# Minibinder substitutions at a helical patch of a peptidase C39 domain protein

A phenylalanine on a target helix, with a tryptophan beside it, is the most distinctive residue of this site on a peptidase C39 domain-containing protein. A second helix adds a leucine and a valine, and charged side chains border the patch.

Target sequence: MSAAVTPVRVPFYSSMVSHDWEALGYPSQNVARFWDTRSCGVACLRMVYAHLLPELQVLPATITEELLVDGAYTEQAGWHHAGLARHGQKNRLEADRLQFSTKEEFIETARGPGALVVSVGPSFGNPGTSGHLAVLAAITDSGHIRIHRPSNRHPKEGRNIPLDPAMFWDHFSGRAIHFRNGRPEREP

Starting minibinder: SDEGLSRRERRVKAVIAMLYDLTMQAFDLIKGGAKTEAARRELERLIRQILRLYRELKASGDDQQVHYEGRVLYMLRWMKKHGFDTEKLLRE

Every structure here is predicted, and every outcome reflects a computed assessment of the interface rather than a measurement.

The binder's third helix lies across target V31, F34 and W35 and forms salt bridges with target R38 and E65. Its first helix meets target L68, V69, G71 and T74. All substitutions are in the binder, and each trial is built on and compared with the running best, initially the starting design.

## Trial 1: F27R, D63T, Y74G

Binder F27 rests against target L68 and V69, D63 pairs with target R38, and Y74 covers target E65 and V69. The calculation strongly disfavors replacing them this way. No reliable pose emerges, plausibly because two aromatic surfaces and a salt bridge disappear together.

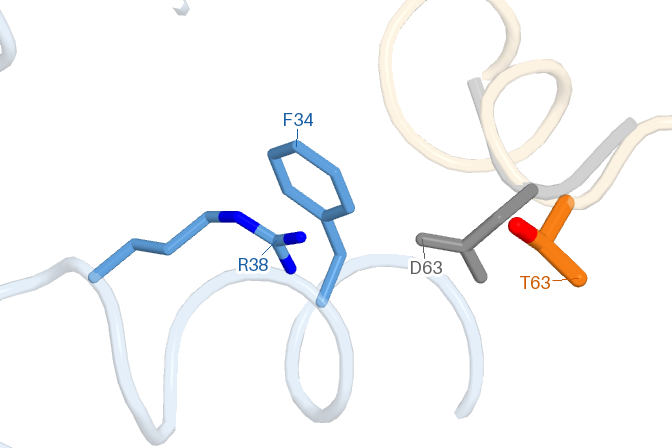
D63T near target F34 and R38, overlaid on the earlier pose, with the old side chain gray, the new one orange and target residues blue. Only one of the repeated predictions is pictured each time, with dashes for its possible hydrogen bonds; the discussion ignores those that don't recur across predictions.

## Trial 2: G70N, R77E

Binder G70 only grazes target V31, while R77 forms a salt bridge with target E65. This pair is heavily disfavored, and the binder cannot be placed with confidence. The charge reversal probably repels target E65, and asparagine may need room that glycine does not.

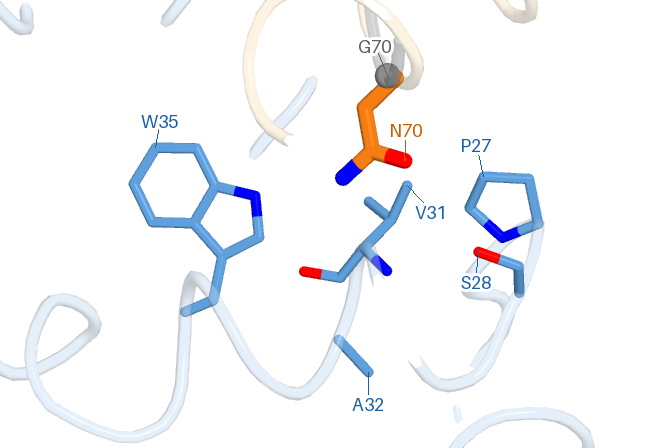
G70N overlaid on the earlier pose, near target P27, V31 and W35.

## Trial 3: M24R, K31A, D63T

On the first helix, M24 meets target G71 and K31 meets target V69; on the third, D63 pairs with target R38. The variant is disfavored by a wide margin and has no dependable pose. Lost packing and a lost charge pair could both contribute.

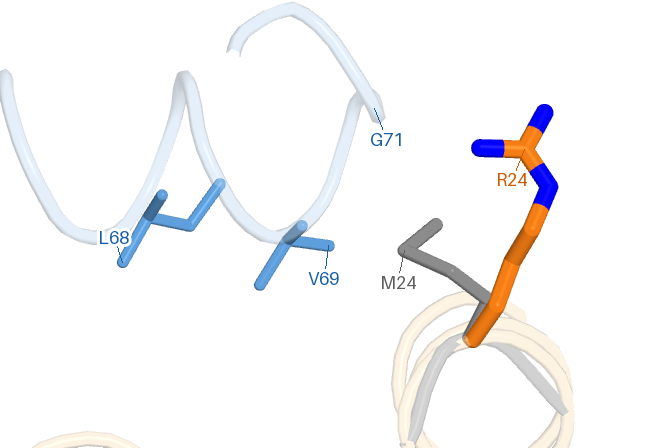
M24R beside target L68, V69 and G71, superimposed on the earlier pose.

## Trial 4: E69R, Y74H

Binder E69 lies against target V31, and Y74 against target E65 and V69. The calculation sharply disfavors the combination, leaving its contacts uncertain. Histidine may cover the target's valine less well than tyrosine does, though the charge reversal could matter as much.

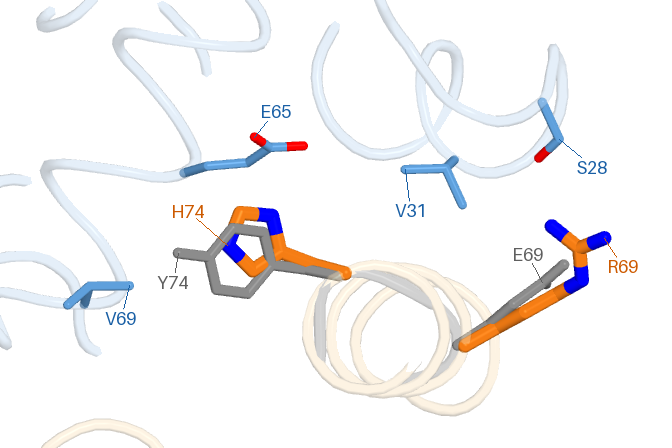
Y74H and E69R in the earlier pose, with target S28, V31, E65 and V69.

## Trial 5: Q64I, V66L, R77T

Binder Q64 hydrogen-bonds to target E75, V66 sits among target N30, V31 and F34, and R77 pairs with target E65. These substitutions are strongly disfavored, and the modelled placement is unreliable. Isoleucine cannot keep the hydrogen bond, nor threonine the salt bridge, which may account for the result whatever leucine does.

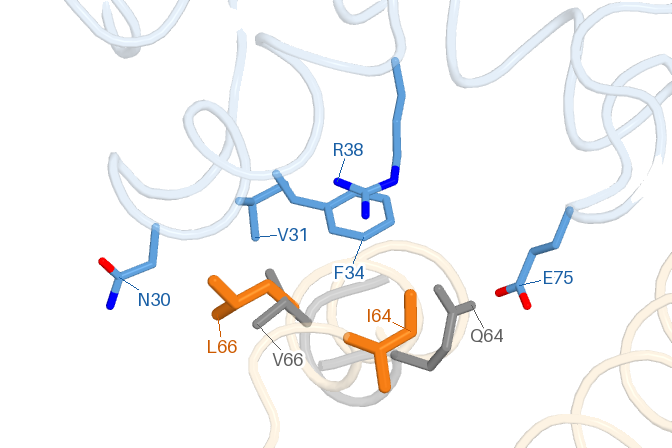
V66L and Q64I with target N30, V31, F34 and E75.

## Trial 6: M24I, Q64R, R71W

Binder M24 contacts target G71, Q64 bonds to target E75, and R71 just brushes target L68 and Y73. The set is heavily disfavored, so the starting design remains the running best. With no trustworthy pose, crowding by the rigid tryptophan is only one possible cause.

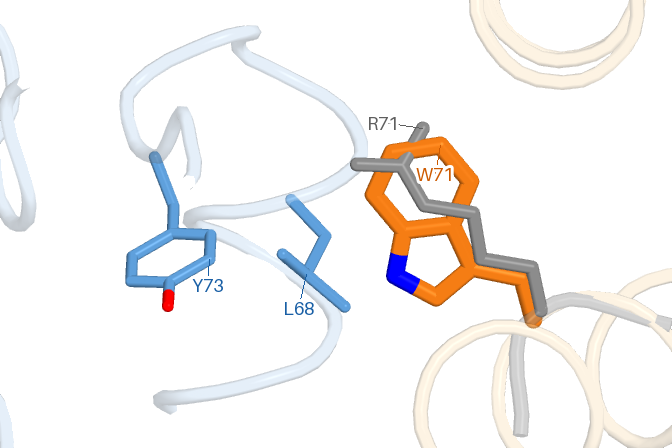
R71W laid onto the earlier pose beside target L68 and Y73.

## Trial 7: D63E, V66F, H67N

Binder D63 pairs with target R38, V66 touches target N30, V31 and F34, and H67 reaches target F34, W35, L68 and Y73. The calculation strongly favors this variant, which becomes the running best.

E63 keeps the salt bridge and adds contact with target F34. F66 has the same neighbors as the valine, N67 retains only target F34, and binder R71 now settles against target L68. The larger ring at position 66 may fit the target helix better, but this trial alone cannot divide the credit.

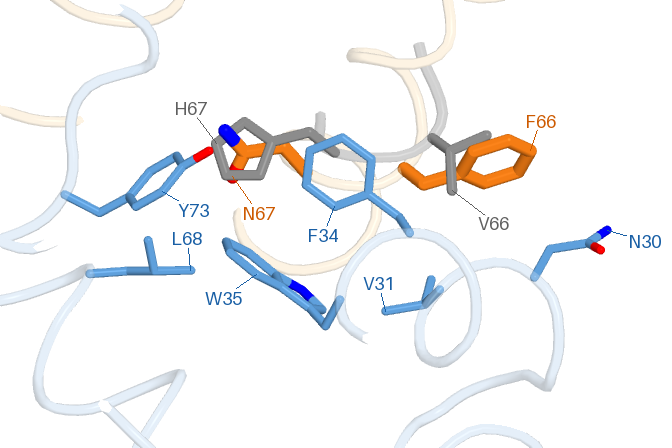
H67N and V66F among target N30, V31, F34, W35, L68 and Y73.

## Trial 8: E63I, F66Y

Binder E63 touches target F34 and pairs with target R38, while F66 lies over target N30, V31 and F34. The pair is sharply disfavored and yields no credible pose. Isoleucine gives up the charge, and the tyrosine hydroxyl may be awkward to bury.

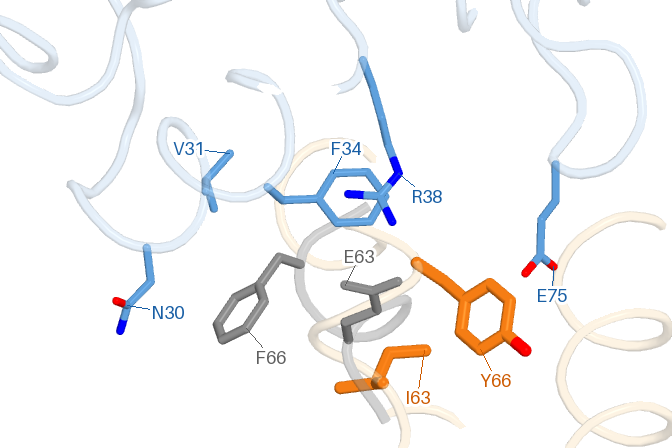
F66Y and E63I superimposed on the earlier pose, near target N30, V31, F34 and R38.

## Trial 9: M24N, E63W, Q64Y

In the running best, M24 meets target G71, E63 engages target F34 and R38, and Q64 lies against target F34 and E75. The calculation disfavors the variant by a large margin and cannot place it reliably. Adjacent aromatics may crowd the site while also removing the salt bridge.

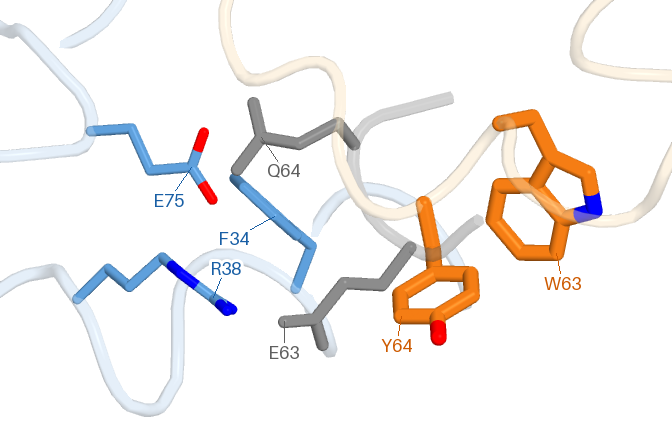
E63W and Q64Y in the earlier pose, facing target F34, R38 and E75.

## Trial 10: F27I, E63D, R77M

Binder F27 covers target L68 and V69, while E63 and R77 pair with target R38 and E65, respectively. This combination is strongly disfavored, with its new contacts unresolved. Aspartate preserves a charge, so suspicion falls more on the lost ring and the neutral methionine, although neither is tested alone.

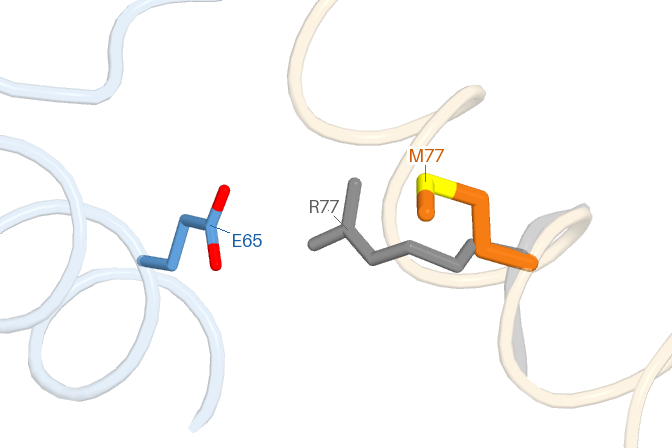
R77M opposite target E65, overlaid on the earlier pose.

## Trial 11: E63D, F66Y

Both original residues touch target F34; E63 also reaches target R38, and F66 target N30 and V31. Conservative as they look, the substitutions are heavily disfavored and leave no dependable pose. Tyrosine is shared with trial 8, which suggests its hydroxyl fits poorly, but the shorter acid may contribute.

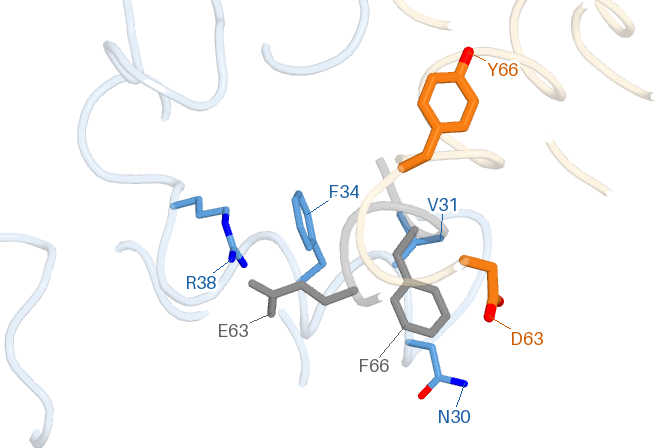
F66Y and E63D laid onto the earlier pose, with target N30, V31, F34 and R38.

## Trial 12: F27D, E69K, L73Y

Binder F27 rests on target L68 and V69, E69 on target V31, and L73 on target P27. The calculation sharply disfavors the set, and its placement is uncertain. A carboxylate facing leucine and valine is a likely liability, since it would shed water without gaining a polar partner.

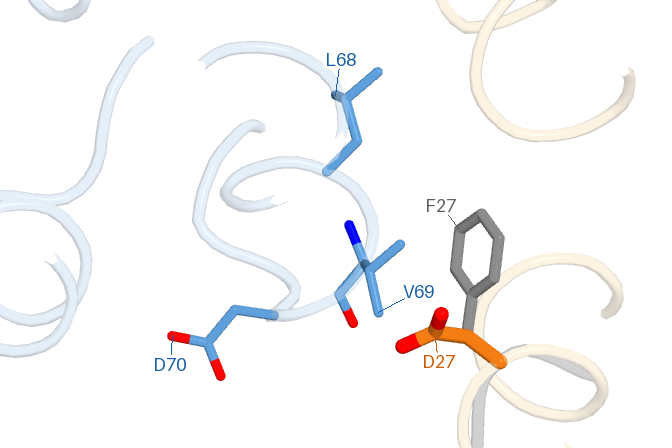
F27D in the earlier pose, beside target L68, V69 and D70.

## Trial 13: E63S, E69S

Binder E63 engages target F34 and R38, and E69 leans on target V31. The double serine is disfavored by a wide margin, with no reliable model of its contacts. Serine probably lacks the reach for this packing, and it has no charge to offer target R38.

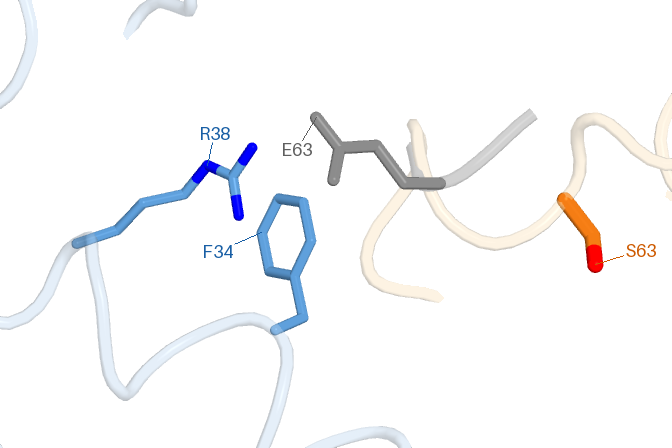
E63S near target F34 and R38, superimposed on the earlier pose.

## Trial 14: F66Y, Y74I, R77N

Binder F66 contacts target N30, V31 and F34, Y74 covers target E65 and V69, and R77 pairs with target E65. The calculation strongly disfavors these changes and finds no convincing pose. Both partners of target E65 are shortened, which offers an explanation besides the recurring tyrosine at position 66.

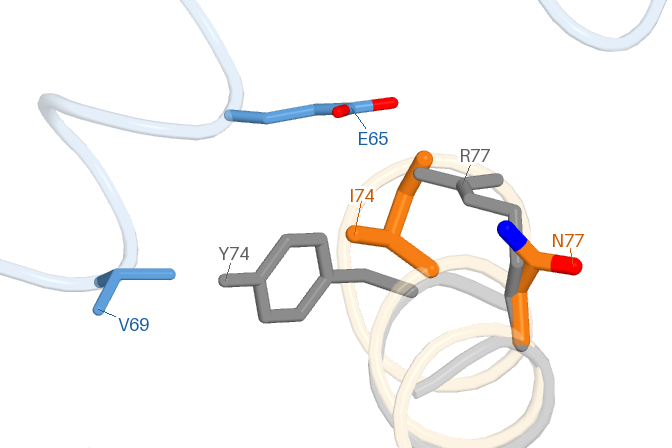
Y74I and R77N overlaid on the earlier pose, with target E65 and V69.

## Trial 15: F27M, R71D

Binder F27 and R71 both lie against target L68, and F27 also touches target V69. The pair is heavily disfavored, and its pose is in doubt. Aspartate lacks arginine's long hydrocarbon stem and methionine lacks a flat ring, so the target's leucine may be poorly covered.

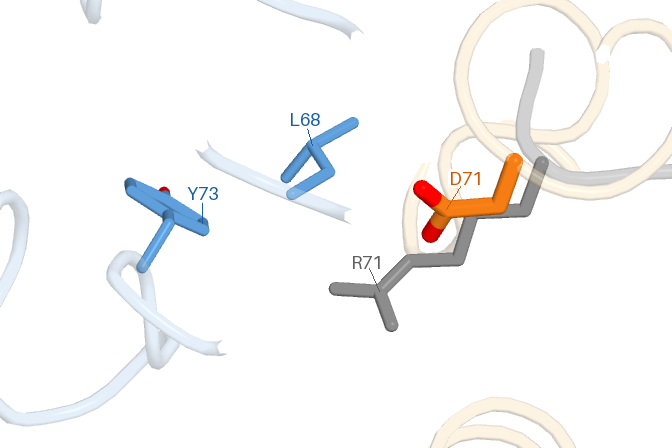
R71D in the earlier pose, next to target L68 and Y73.

## Trial 16: E63D, N67H

Binder E63 pairs with target R38, and both it and N67 touch target F34. The calculation clearly favors this variant, and both substitutions carry forward into the running best.

D63 keeps the salt bridge without touching target F34, while H67 spans target F34, W35 and Y73. Binder K31 gains a hydrogen bond to the backbone of target V69, and F66 loses contact with target V31. Histidine's fit among the aromatics is a plausible reason, though the two changes are not separated. Both restore starting residues, leaving V66F as the only difference from the start.

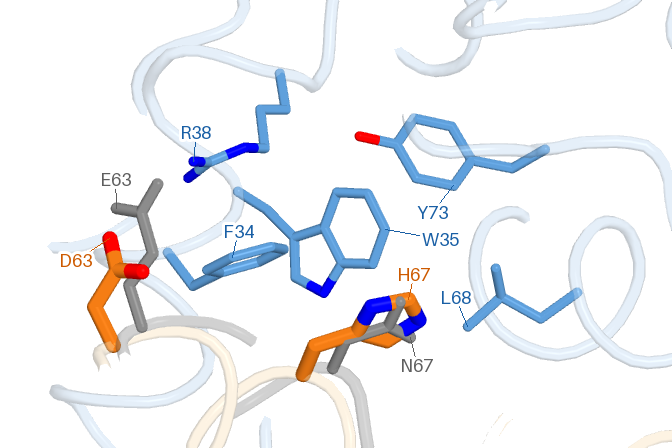
N67H and E63D with target F34, W35, R38, L68 and Y73.

## Trial 17: F27V, K31H, R71F

Binder F27 covers target L68 and V69, K31 touches target V69 and bonds to its backbone, and R71 meets target L68. The variant is strongly disfavored.

V27 and H31 touch only target V69, the backbone hydrogen bond is gone, and binder M24 leaves target G71. F71 contacts target L68 and V69, F66 regains target V31, and H67 adds target L68. These gains along the third helix apparently fail to offset a looser first helix.

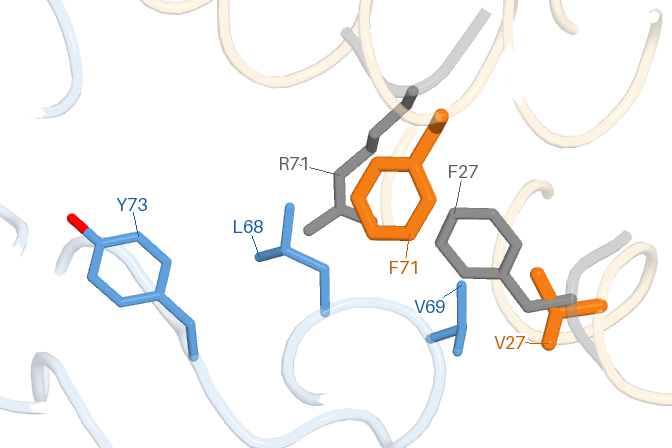
R71F and F27V beside target L68, V69 and Y73.

## Trial 18: M24G, K31F, R71M

Binder M24 rests on target G71, K31 bonds to the backbone of target V69, and R71 touches target L68. The calculation sharply disfavors the set and gives no secure placement. Glycine removes packing and may destabilize the helix, while phenylalanine's side chain cannot donate the hydrogen bond.

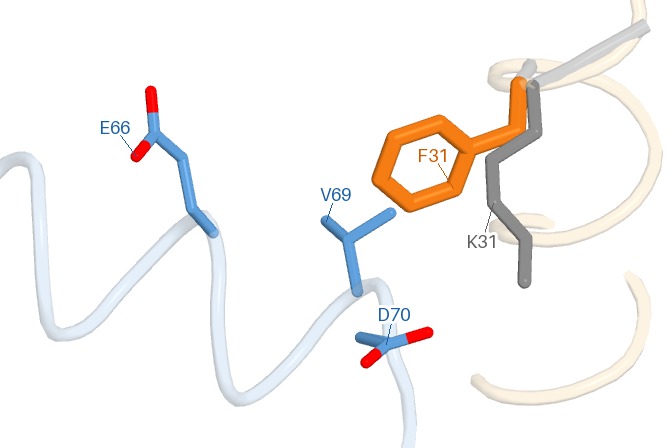
K31F laid onto the earlier pose, near target E66, V69 and D70.

## The overall best design

The design from trial 16 ranks highest: SDEGLSRRERRVKAVIAMLYDLTMQAFDLIKGGAKTEAARRELERLIRQILRLYRELKASGDDQQFHYEGRVLYMLRWMKKHGFDTEKLLRE

It is strongly favored over the start, and because the two differ only by V66F, that substitution earns the credit. The contacts do not explain the gain: in this model F66 lies against target N30 alone, whereas the valine also touches target V31 and F34.

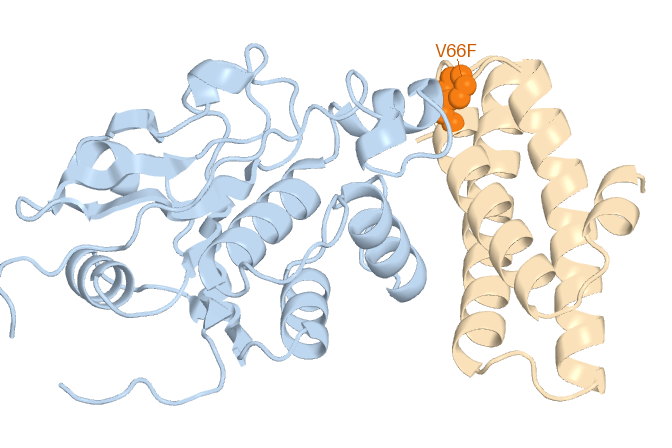
The whole final complex, with the target pale blue, the binder pale orange and the V66F side chain as orange spheres.

## What this target wants from a binder

The predictions favor phenylalanine over valine at binder position 66, the best-isolated preference here. Around it, they favor histidine at 67 against target F34, W35 and Y73, together with aspartate at 63 facing target R38; glutamate can also make that salt bridge. The best design keeps R77 paired with target E65 and Q64 hydrogen-bonded to target E75.

Target L68 and V69 appear to want broad side chains with ample hydrocarbon, supplied by binder F27, Y74 and the stem of R71, with K31 bonding to the target backbone. Binder Y20, M24, E69 and L73 complete the packing against target T74, G71, V31 and P27, respectively.

The calculation disfavors every variant that removes either salt-bridging charge, replaces the ring at binder position 27 or 74, alters M24 or K31, or puts tyrosine at 66. Each of these changes comes bundled with others, so they are risks to avoid whose individual costs remain unknown.